Biochemist: The target is an acetyltransferase (GNAT) family protein from unclassified Hyphomicrobiales.

Target sequence: MGGKTRLRQDSPGAGQPAIRLRRARADDRSFVRSLYLVNARVHLSALGPVDEDALRARFERTYRQYQASIICLAAQRIGWLQVKEAKDQIHIGQLHLIPSHRNCGIGGRLIRAILVRAQESGRPVELNVIRGNPAIHLYQRLGFRLIGEDAEKLQMRWDARGKDGENPAGA

Starting minibinder: MEEEIFIRLRLRPGDPDEEPEYVEIFETDANGRKVYVIIEQGPPEEGLTDEELEEFEREFEELAERIKEEIIRLLRR

Folding the sequences together gives this model.
Amino acid sequence: MGGKTRLRQDSPGAGQPAIRLRRARADDRSFVRSLYLVNARVHLSALGPVDEDALRARFERTYRQYQASIICLAAQRIGWLQVKEAKDQIHIGQLHLIPSHRNCGIGGRLIRAILVRAQESGRPVELNVIRGNPAIHLYQRLGFRLIGEDAEKLQMRWDARGKDGENPAGA
Amino acid sequence: MEEEIFIRLRLRPGDPDEEPEYVEIFETDANGRKVYVIIEQGPPEEGLTDEELEEFEREFEELAERIKEEIIRLLRR
Repeated sequence: MGGKTRLRQDSPGAGQPAIRLRRARADDRSFVRSLYLVNARVHLSALGPVDEDALRARFERTYRQYQASIICLAAQRIGWLQVKEAKDQIHIGQLHLIPSHRNCGIGGRLIRAILVRAQESGRPVELNVIRGNPAIHLYQRLGFRLIGEDAEKLQMRWDARGKDGENPAGA
Repeated sequence: MEEEIFIRLRLRPGDPDEEPEYVEIFETDANGRKVYVIIEQGPPEEGLTDEELEEFEREFEELAERIKEEIIRLLRR
């Protein structure tokens, strides 16, 4: 791995490489599971001892291939996103990036793309974030607000602007 | 106040509220403002073979690259 993945000399005439999402396929499962386990272990270990078999079982219970998209820069898989879209609501269930591509604005771009679609359809967006995960700050900057919590996670919600109001960043 | 511009293009629109099958996101600048471009491809017809789905994906990738080049060219005018 050569550090951060970079396009050779940048795209023709463009500055930043494009982020591409495609639907997850069966041969992505090993990548998806490995990244889930690494990320879940990091955040859950701050809350107490981690049972590795329980983490694997949680992945099996929650992963839905047909709701999952692979996040790519050029041909490289750099993460995955699981979103459940319904007529009246969008739920972001998972967002995982490999370490070299965290904190580079990629997560924000992905969430903003969802918020643009949600705004156009008038649907709220909800998500859960594990306590202590710094991603909560990104969500707050984008206009998500806390609506619930338990010992492990915070439940957050973004509402589509029905008036000329203070929706997040206008992402 | 930060001003950001979003351009959303939906290829194969169908139901605009349906989750897109493929998405390409890039950013560029126009007149000192940050522009975020989102190119979406709606889902293909049901019943496609794996080979047809691969071709569908390939066609989107080629089209998205051409669209990206044109948007960047137009915004530099």

Structural biologist: Every structure and binding effect discussed here is a computed prediction, not a measurement.

Biochemist: What does I25E+E27D+E57V do to the starting binder?

Structural biologist: Predicted affinity decreases sharply, and the mutant has no reliable pose. Originally, the binder's Ile25, on strand 2, nestles against the target's Arg109, Leu110 and Ala113, while its Glu27 and helical Glu57 form salt bridges with target Arg109 and Arg25. Putting a charge into Ile25's hydrophobic niche is a plausible cause, though either of the other mutations could contribute.

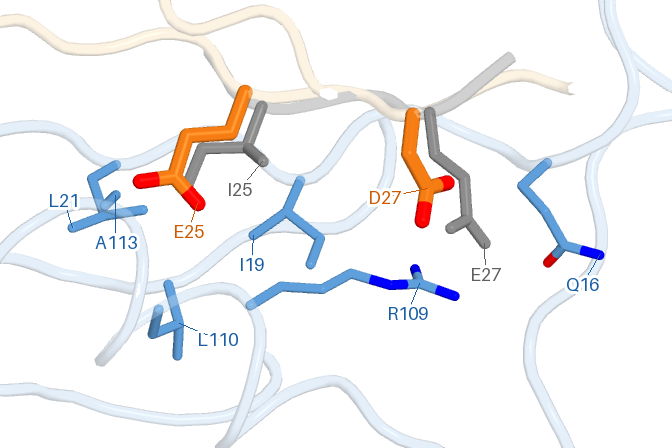
I25E+E27D is laid onto the starting pose near target Arg109, Leu110 and Ala113, with old side chains gray, new ones orange and target residues blue. Each close-up shows one of several predicted models, with close polar atoms joined by dashes; only those that persist from model to model count as bonds in the text.

Biochemist: And E4D+P20S+E24R?

Structural biologist: It is far less likely to bind, by the model, and cannot be placed with confidence. In the starting binder, loop residues Glu4 and Pro20 meet target Arg112 and Arg117, and Glu24 on strand 2 pairs with target Arg20. Arginine at 24 may turn that attraction into repulsion, but its effect is not isolated.

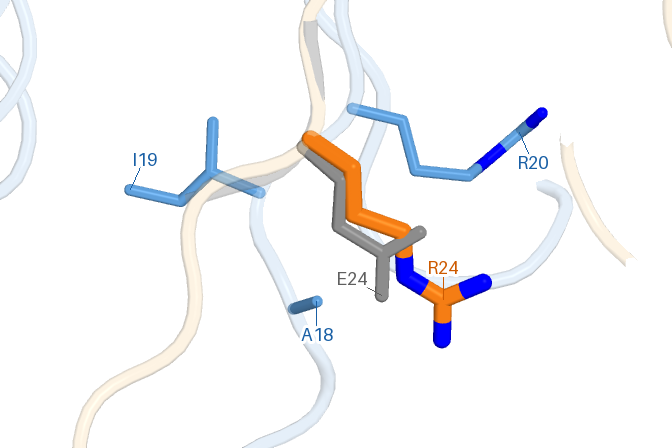
E24R is shown beside target Ala18, Ile19 and Arg20.

Biochemist: How about P16L+E19D+I25A?

Structural biologist: Predicted affinity is much lower, again without a dependable pose, so the start remains the running best. In the binder's loop, Pro16 only grazes target Arg117, while Glu19 pairs with target Arg23. Aspartate shortens that reach, and alanine removes most of Ile25's packing surface. Position 25 may need hydrophobic bulk as well as neutrality.

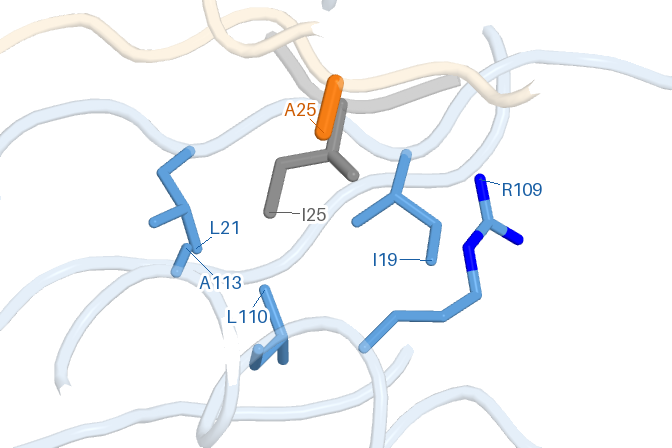
I25A is shown among target Ile19, Arg109, Leu110 and Ala113.

Biochemist: What happens with K68S?

Structural biologist: Predicted affinity increases, making this the running best. The binder's helical Lys68 only brushes target Ala18, and serine makes no lasting contact. Nearby, the salt bridge to target Arg20 passes from binder Glu65 to Glu61. Removing a positive charge might suit this arginine-rich surface, but the contacts do not clearly explain the gain.

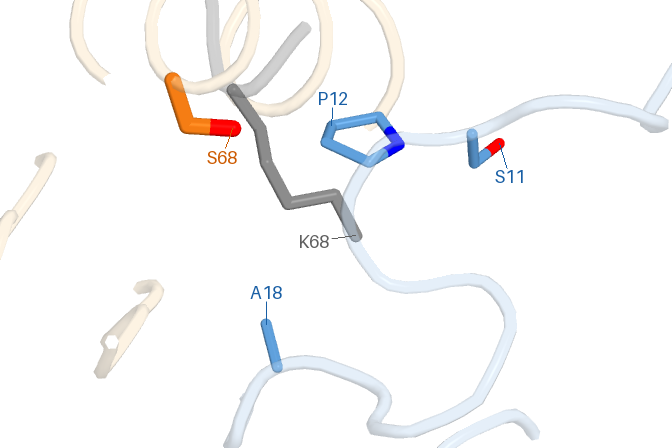
K68S is shown with target Ser11, Pro12 and Ala18.

Biochemist: What about adding E4K+F6M+E19A+E27D?

Structural biologist: That is predicted to be severely damaging, with no trustworthy pose. The binder's Glu4, Glu19 and Glu27 pair with target Arg112, Arg23 and Arg109; the mutations reverse the first charge, remove the second and shorten the third's reach. Binder Phe6 also loses its ring beside target Arg112 and Val116. Poorer charge matching is a reasonable inference.

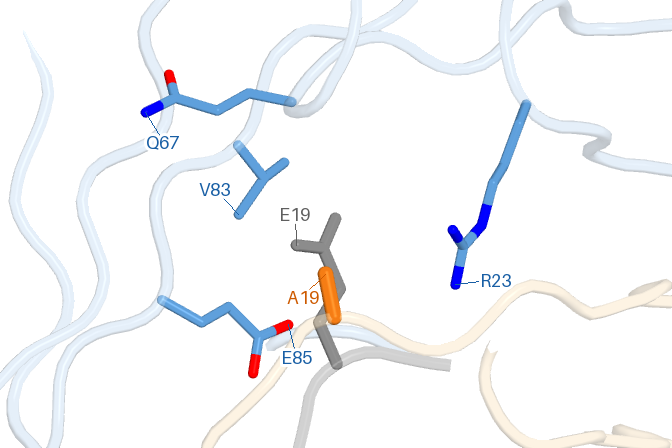
E19A is shown near target Arg23 and Glu85.

Biochemist: How does F6V+E24S+E57Q fare?

Structural biologist: It is expected to enhance affinity, and all three mutations carry forward. On binder strand 1, Val6 keeps phenylalanine's contact with target Val116 but leaves Arg112. Binder Ser24 hydrogen-bonds to target Arg20, where glutamate was only packing. Binder Gln57 trades its salt bridge with target Arg25 for a hydrogen bond and rests against target Arg22. Neutral polar groups can apparently serve these arginines, though no single mutation can take the credit.

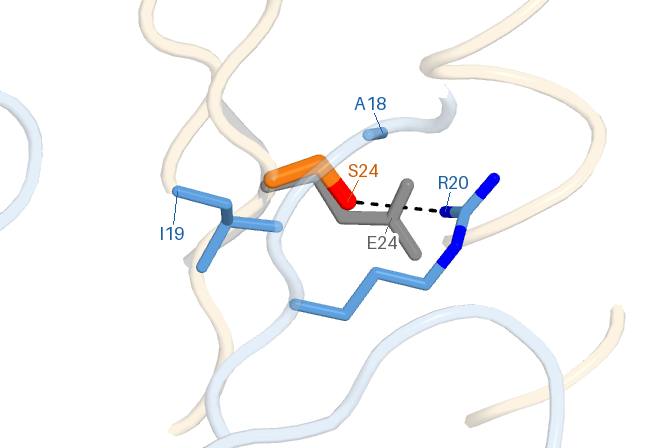
E24S is shown beside target Ala18, Ile19 and Arg20.

Biochemist: And E19P+D29E+Y36F+I38V?

Structural biologist: Predicted affinity is higher, and this becomes the running best. Binder Pro19 gives up the salt bridge to target Arg23, but still lies against target Glu85, now without a like charge. On strand 3, Phe36 extends tyrosine's contacts with target Arg109 and Arg112 to Ala113 and Val116, while the smaller Val38 retains target Ala113 and loses Val116. Binder position 29 stays off the interface. Less repulsion and better nonpolar packing may both contribute.

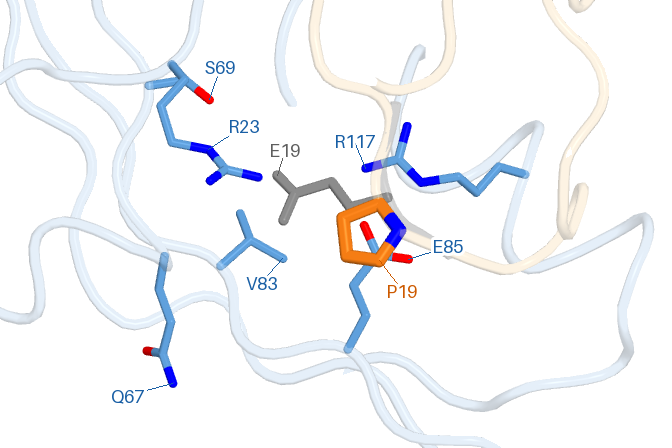
E19P is shown with target Arg23, Glu85 and Arg117.

Biochemist: What does E2D+V6I+R8H do?

Structural biologist: It is predicted to be tolerated, with no clear gain, so it is not kept. Binder Ile6 touches target Val116 as valine does. Further along strand 1, His8 replaces arginine's salt bridge to target Glu120 with a hydrogen bond and loses target Arg117. Binder position 2 remains out of contact. New backbone hydrogen bonds between the binder's loop and target Arg117 may compensate.

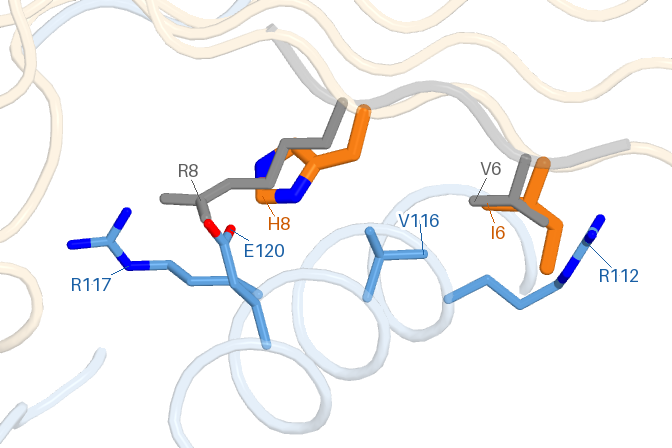
R8H+V6I is shown against target Val116, Arg117 and Glu120.

Biochemist: What about R12G+D17E+Q57D+S68R?

Structural biologist: Predicted affinity is about unchanged, and the running best stands. The pose shifts, with binder Asp57 exchanging contact with target Arg22 for a salt bridge to Arg25. In the binder's loop, Glu17 settles against target Ser121, which aspartate only grazed, and position 12 stays uninvolved. Binder Arg68 skims the target loop around Ala14, which cautions against explaining K68S by charge alone.

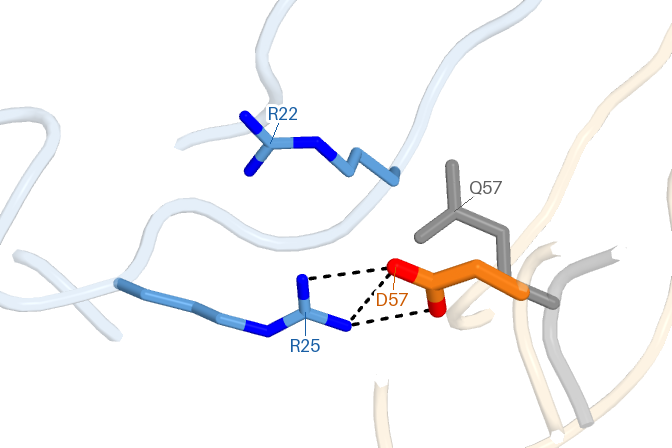
Q57D is shown with target Arg22 and Arg25.

Biochemist: And Y22F+S24A+E69R?

Structural biologist: This mutant is about as likely to bind, by the model, and is set aside. Binder Phe22 lies against target Arg22 just as tyrosine does, suggesting the hydroxyl is dispensable. Binder Ala24 loses the hydrogen bond to target Arg20, and helical Arg69 only just reaches target Pro12. New salt bridges from binder Glu54 and Glu61 may offset the loss.

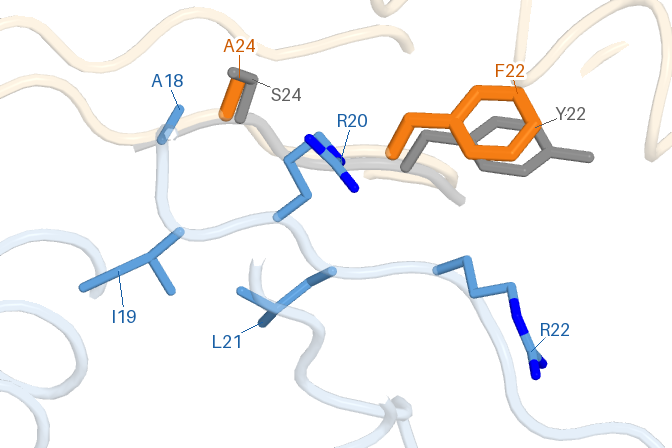
Y22F+S24A is shown along target Ala18 through Arg22.

Biochemist: How does V6F+S24E+F36Y+L63E compare?

Structural biologist: Predicted affinity is lower. Binder Phe6 regains target Arg112 and Glu24 forms a salt bridge with target Arg20, while position 63 stays clear. But binder Tyr36 keeps only target Arg109, and Ile25 loses target Leu110 and Ala113. Packing on this target helix seems to matter more than the added charge pairing, and tyrosine's hydroxyl may fit poorly there.

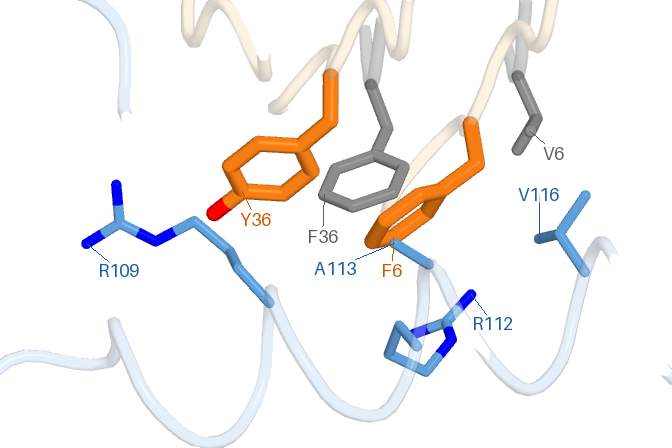
F36Y+V6F is shown against target Arg109, Arg112, Ala113 and Val116.

Biochemist: What happens with L63R+R76E?

Structural biologist: The pair is predicted to be advantageous and joins the running best. Both sit on the binder's helix, and neither new side chain holds a contact with the target; the old Arg76 merely brushed target Gly13. Elsewhere, binder Phe26 regains target Ala18, and Ser24 loses its hydrogen bond to target Arg20. These contacts do not account for the improvement.

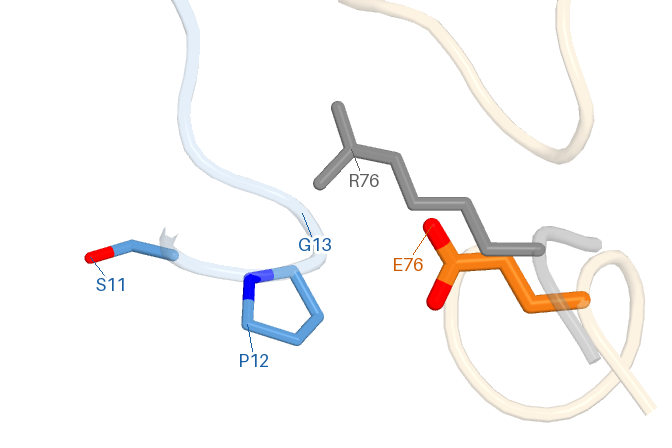
R76E is shown near target Ser11, Pro12 and Gly13.

Biochemist: And P19A+E40R?

Structural biologist: Predicted affinity decreases greatly. Glu40, on binder strand 3, forms a salt bridge with target Arg117, whereas arginine there finds no partner. Binder Ala19 loses proline's contact with target Glu85. The pose shifts, and the binder's Arg8 and Pro20 also leave target Arg117. Charge reversal plausibly disrupts that whole cluster, although P19A may share the blame.

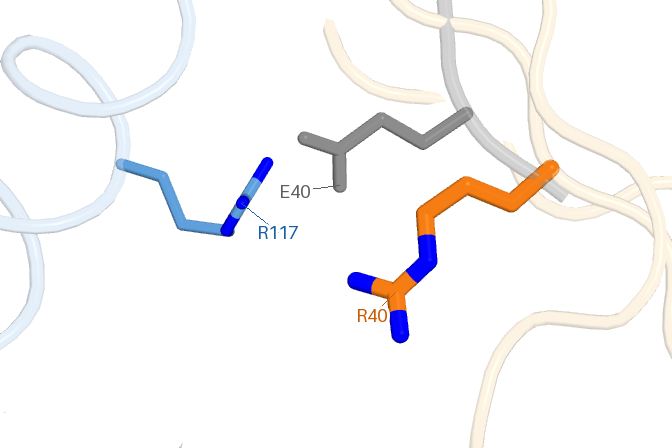
E40R is shown with target Arg117.

Biochemist: What about R8K+D17E+Y22H+F36W?

Structural biologist: It is expected to reduce affinity. Binder Lys8 keeps the salt bridge to target Glu120, but sits as a like charge near target Arg117 without arginine's packing. The bulkier Trp36 loses target Ala113. Binder His22 retains target Arg22, and Glu17 gains a backbone hydrogen bond with target Arg117, so positions 8 and 36 look the likelier causes.

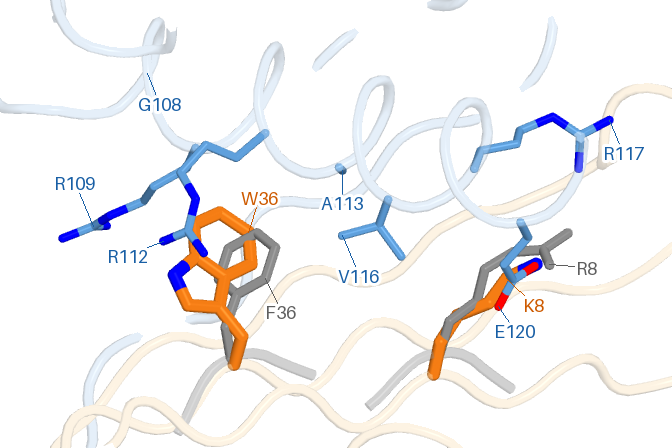
R8K+F36W is shown with target Arg109, Ala113, Arg117 and Glu120.

Biochemist: How does S24F+Q57E+E61Y do?

Structural biologist: Predicted affinity stays about level, so the running best is unchanged. Binder Phe24 rests on target Ala18, where serine only skimmed the adjoining strand. Binder Glu57 swaps target Arg22 for a salt bridge with Arg25. Binder Tyr61 still lies against target Arg20 and adds a hydrogen bond to the backbone of target Leu21. This side of the interface appears to accept varied chemistry.

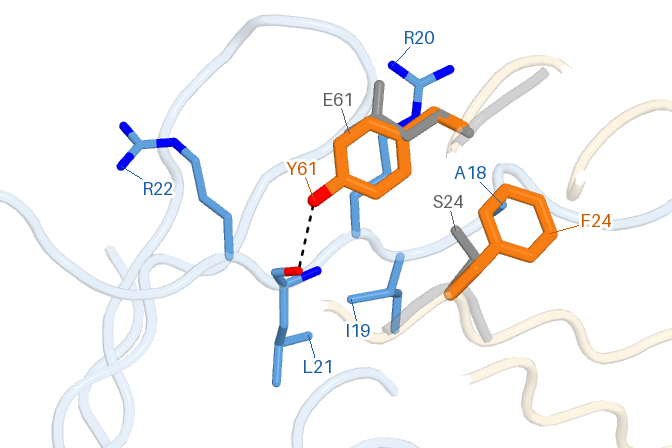
E61Y+S24F is shown beside target Ala18, Arg20 and Leu21.

Biochemist: And V6D+R8Q+E21Q+V23W?

Structural biologist: That mutant is much less likely to bind, by the model. Binder Gln8 and Gln21 forfeit salt bridges to target Glu120 and Arg23, although Asp6 gains one with target Arg112. On strand 2, Trp23 keeps valine's contacts with target Leu21 and also reaches target Ala113 and Ile114. The pose shifts, and binder Ile25 loses packing against target Ile19 and Arg109. The large ring may act as a wedge, compounding the lost charge pairs.

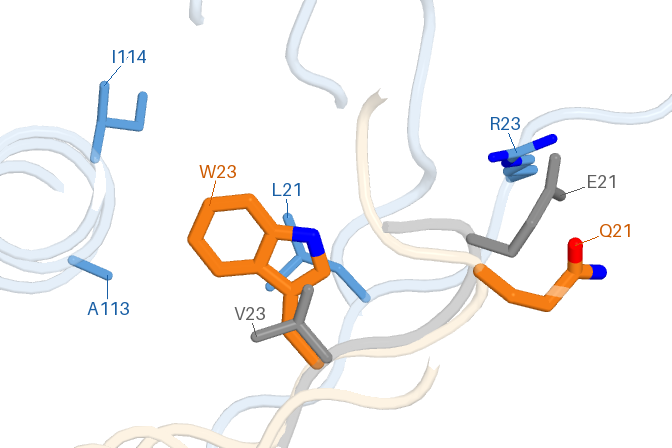
V23W+E21Q is shown with target Leu21, Arg23, Ala113 and Ile114.

Biochemist: What does F26L do?

Structural biologist: It is predicted to be tolerated, without enough change to be kept. Leucine on binder strand 2 covers target Ala18 as phenylalanine does, so an aromatic ring seems unnecessary. Around target Arg20, binder Ser24 regains its hydrogen bond while Glu65 loses its salt bridge.

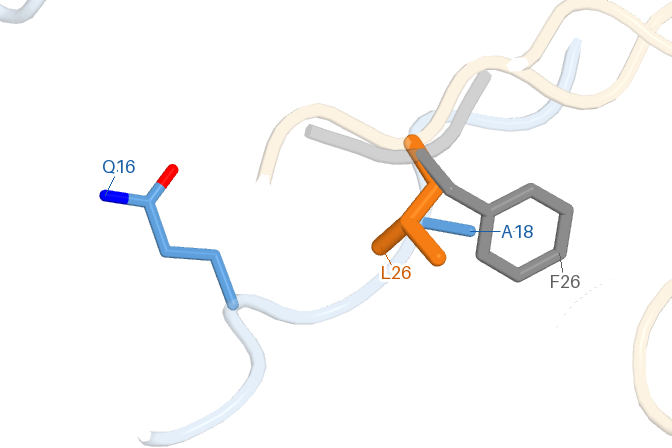
F26L is shown beside target Gln16 and Ala18.

Biochemist: What about E27T+T28V+R63E+I72L?

Structural biologist: Predicted affinity decreases. Binder Glu27 forms salt bridges with target Arg109 and Arg112, whereas threonine only grazes the target loop around Gly13. Binder Val28 and Leu72 scarcely reach that loop, and position 63 remains out of contact. The binder's Ile25 and Phe36 also lose some packing. Losing the acid at 27 is the most direct explanation, though it is not isolated.

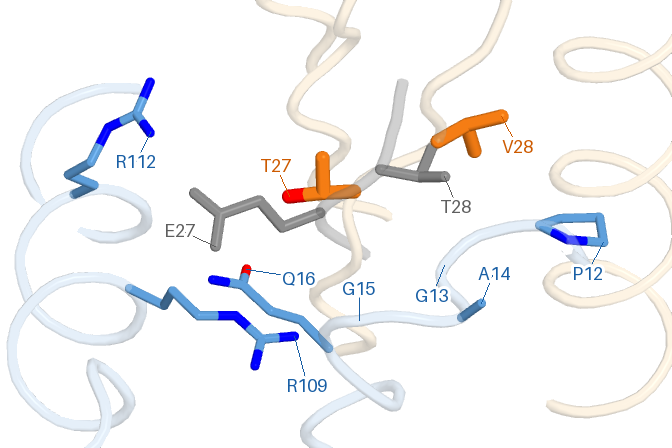
E27T+T28V is shown with target Gly13, Gln16, Arg109 and Arg112.

Biochemist: Which design is best overall?

Structural biologist: The one combining K68S, F6V+E24S+E57Q, E19P+D29E+Y36F+I38V and L63R+R76E. Its predicted affinity is far higher than the start's, and its interface is modelled with confidence.

Final sequence: MEEEIVIRLRLRPGDPDEPPEYVSIFETEANGRKVFVVIEQGPPEEGLTDEELEEFQREFEERAERISEEIIRLLER

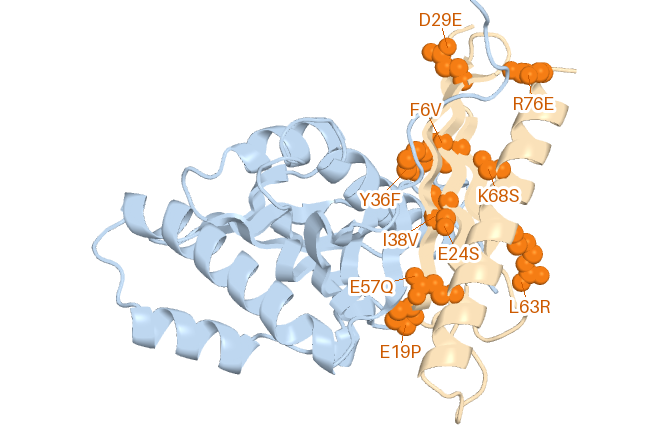
The final complex shows the target in pale blue and the binder in pale orange, with side chains that differ from the start as orange spheres.

Biochemist: So what does this target want from a binder?

Structural biologist: The predictions favor a strand whose positions 21, 23 and 25 pair by backbone hydrogen bonds with target Arg23, Leu21 and Ile19. Beside it, they favor hydrophobic side chains against the target helix from Arg109 to Val116: isoleucine at 25, phenylalanine at 36, and compact aliphatics at 6 and 38. Complementary charges surround that patch, with binder Glu4, Glu21, Glu27 and Glu40 meeting target Arg112, Arg23, Arg109 and Arg117, and binder Arg8 meeting target Glu120. Proline at 19 appears to suit the spot beside target Glu85, while binder positions 22, 24, 26, 57 and 61 allow some variety.

The predictions disfavor a charged or tiny residue at 25, tryptophan at 23 or 36, shortening or removing the acid at 27, and positive charges facing target arginines from 4, 24 or 40. Each of these warnings is inferred from mutants carrying several mutations at once.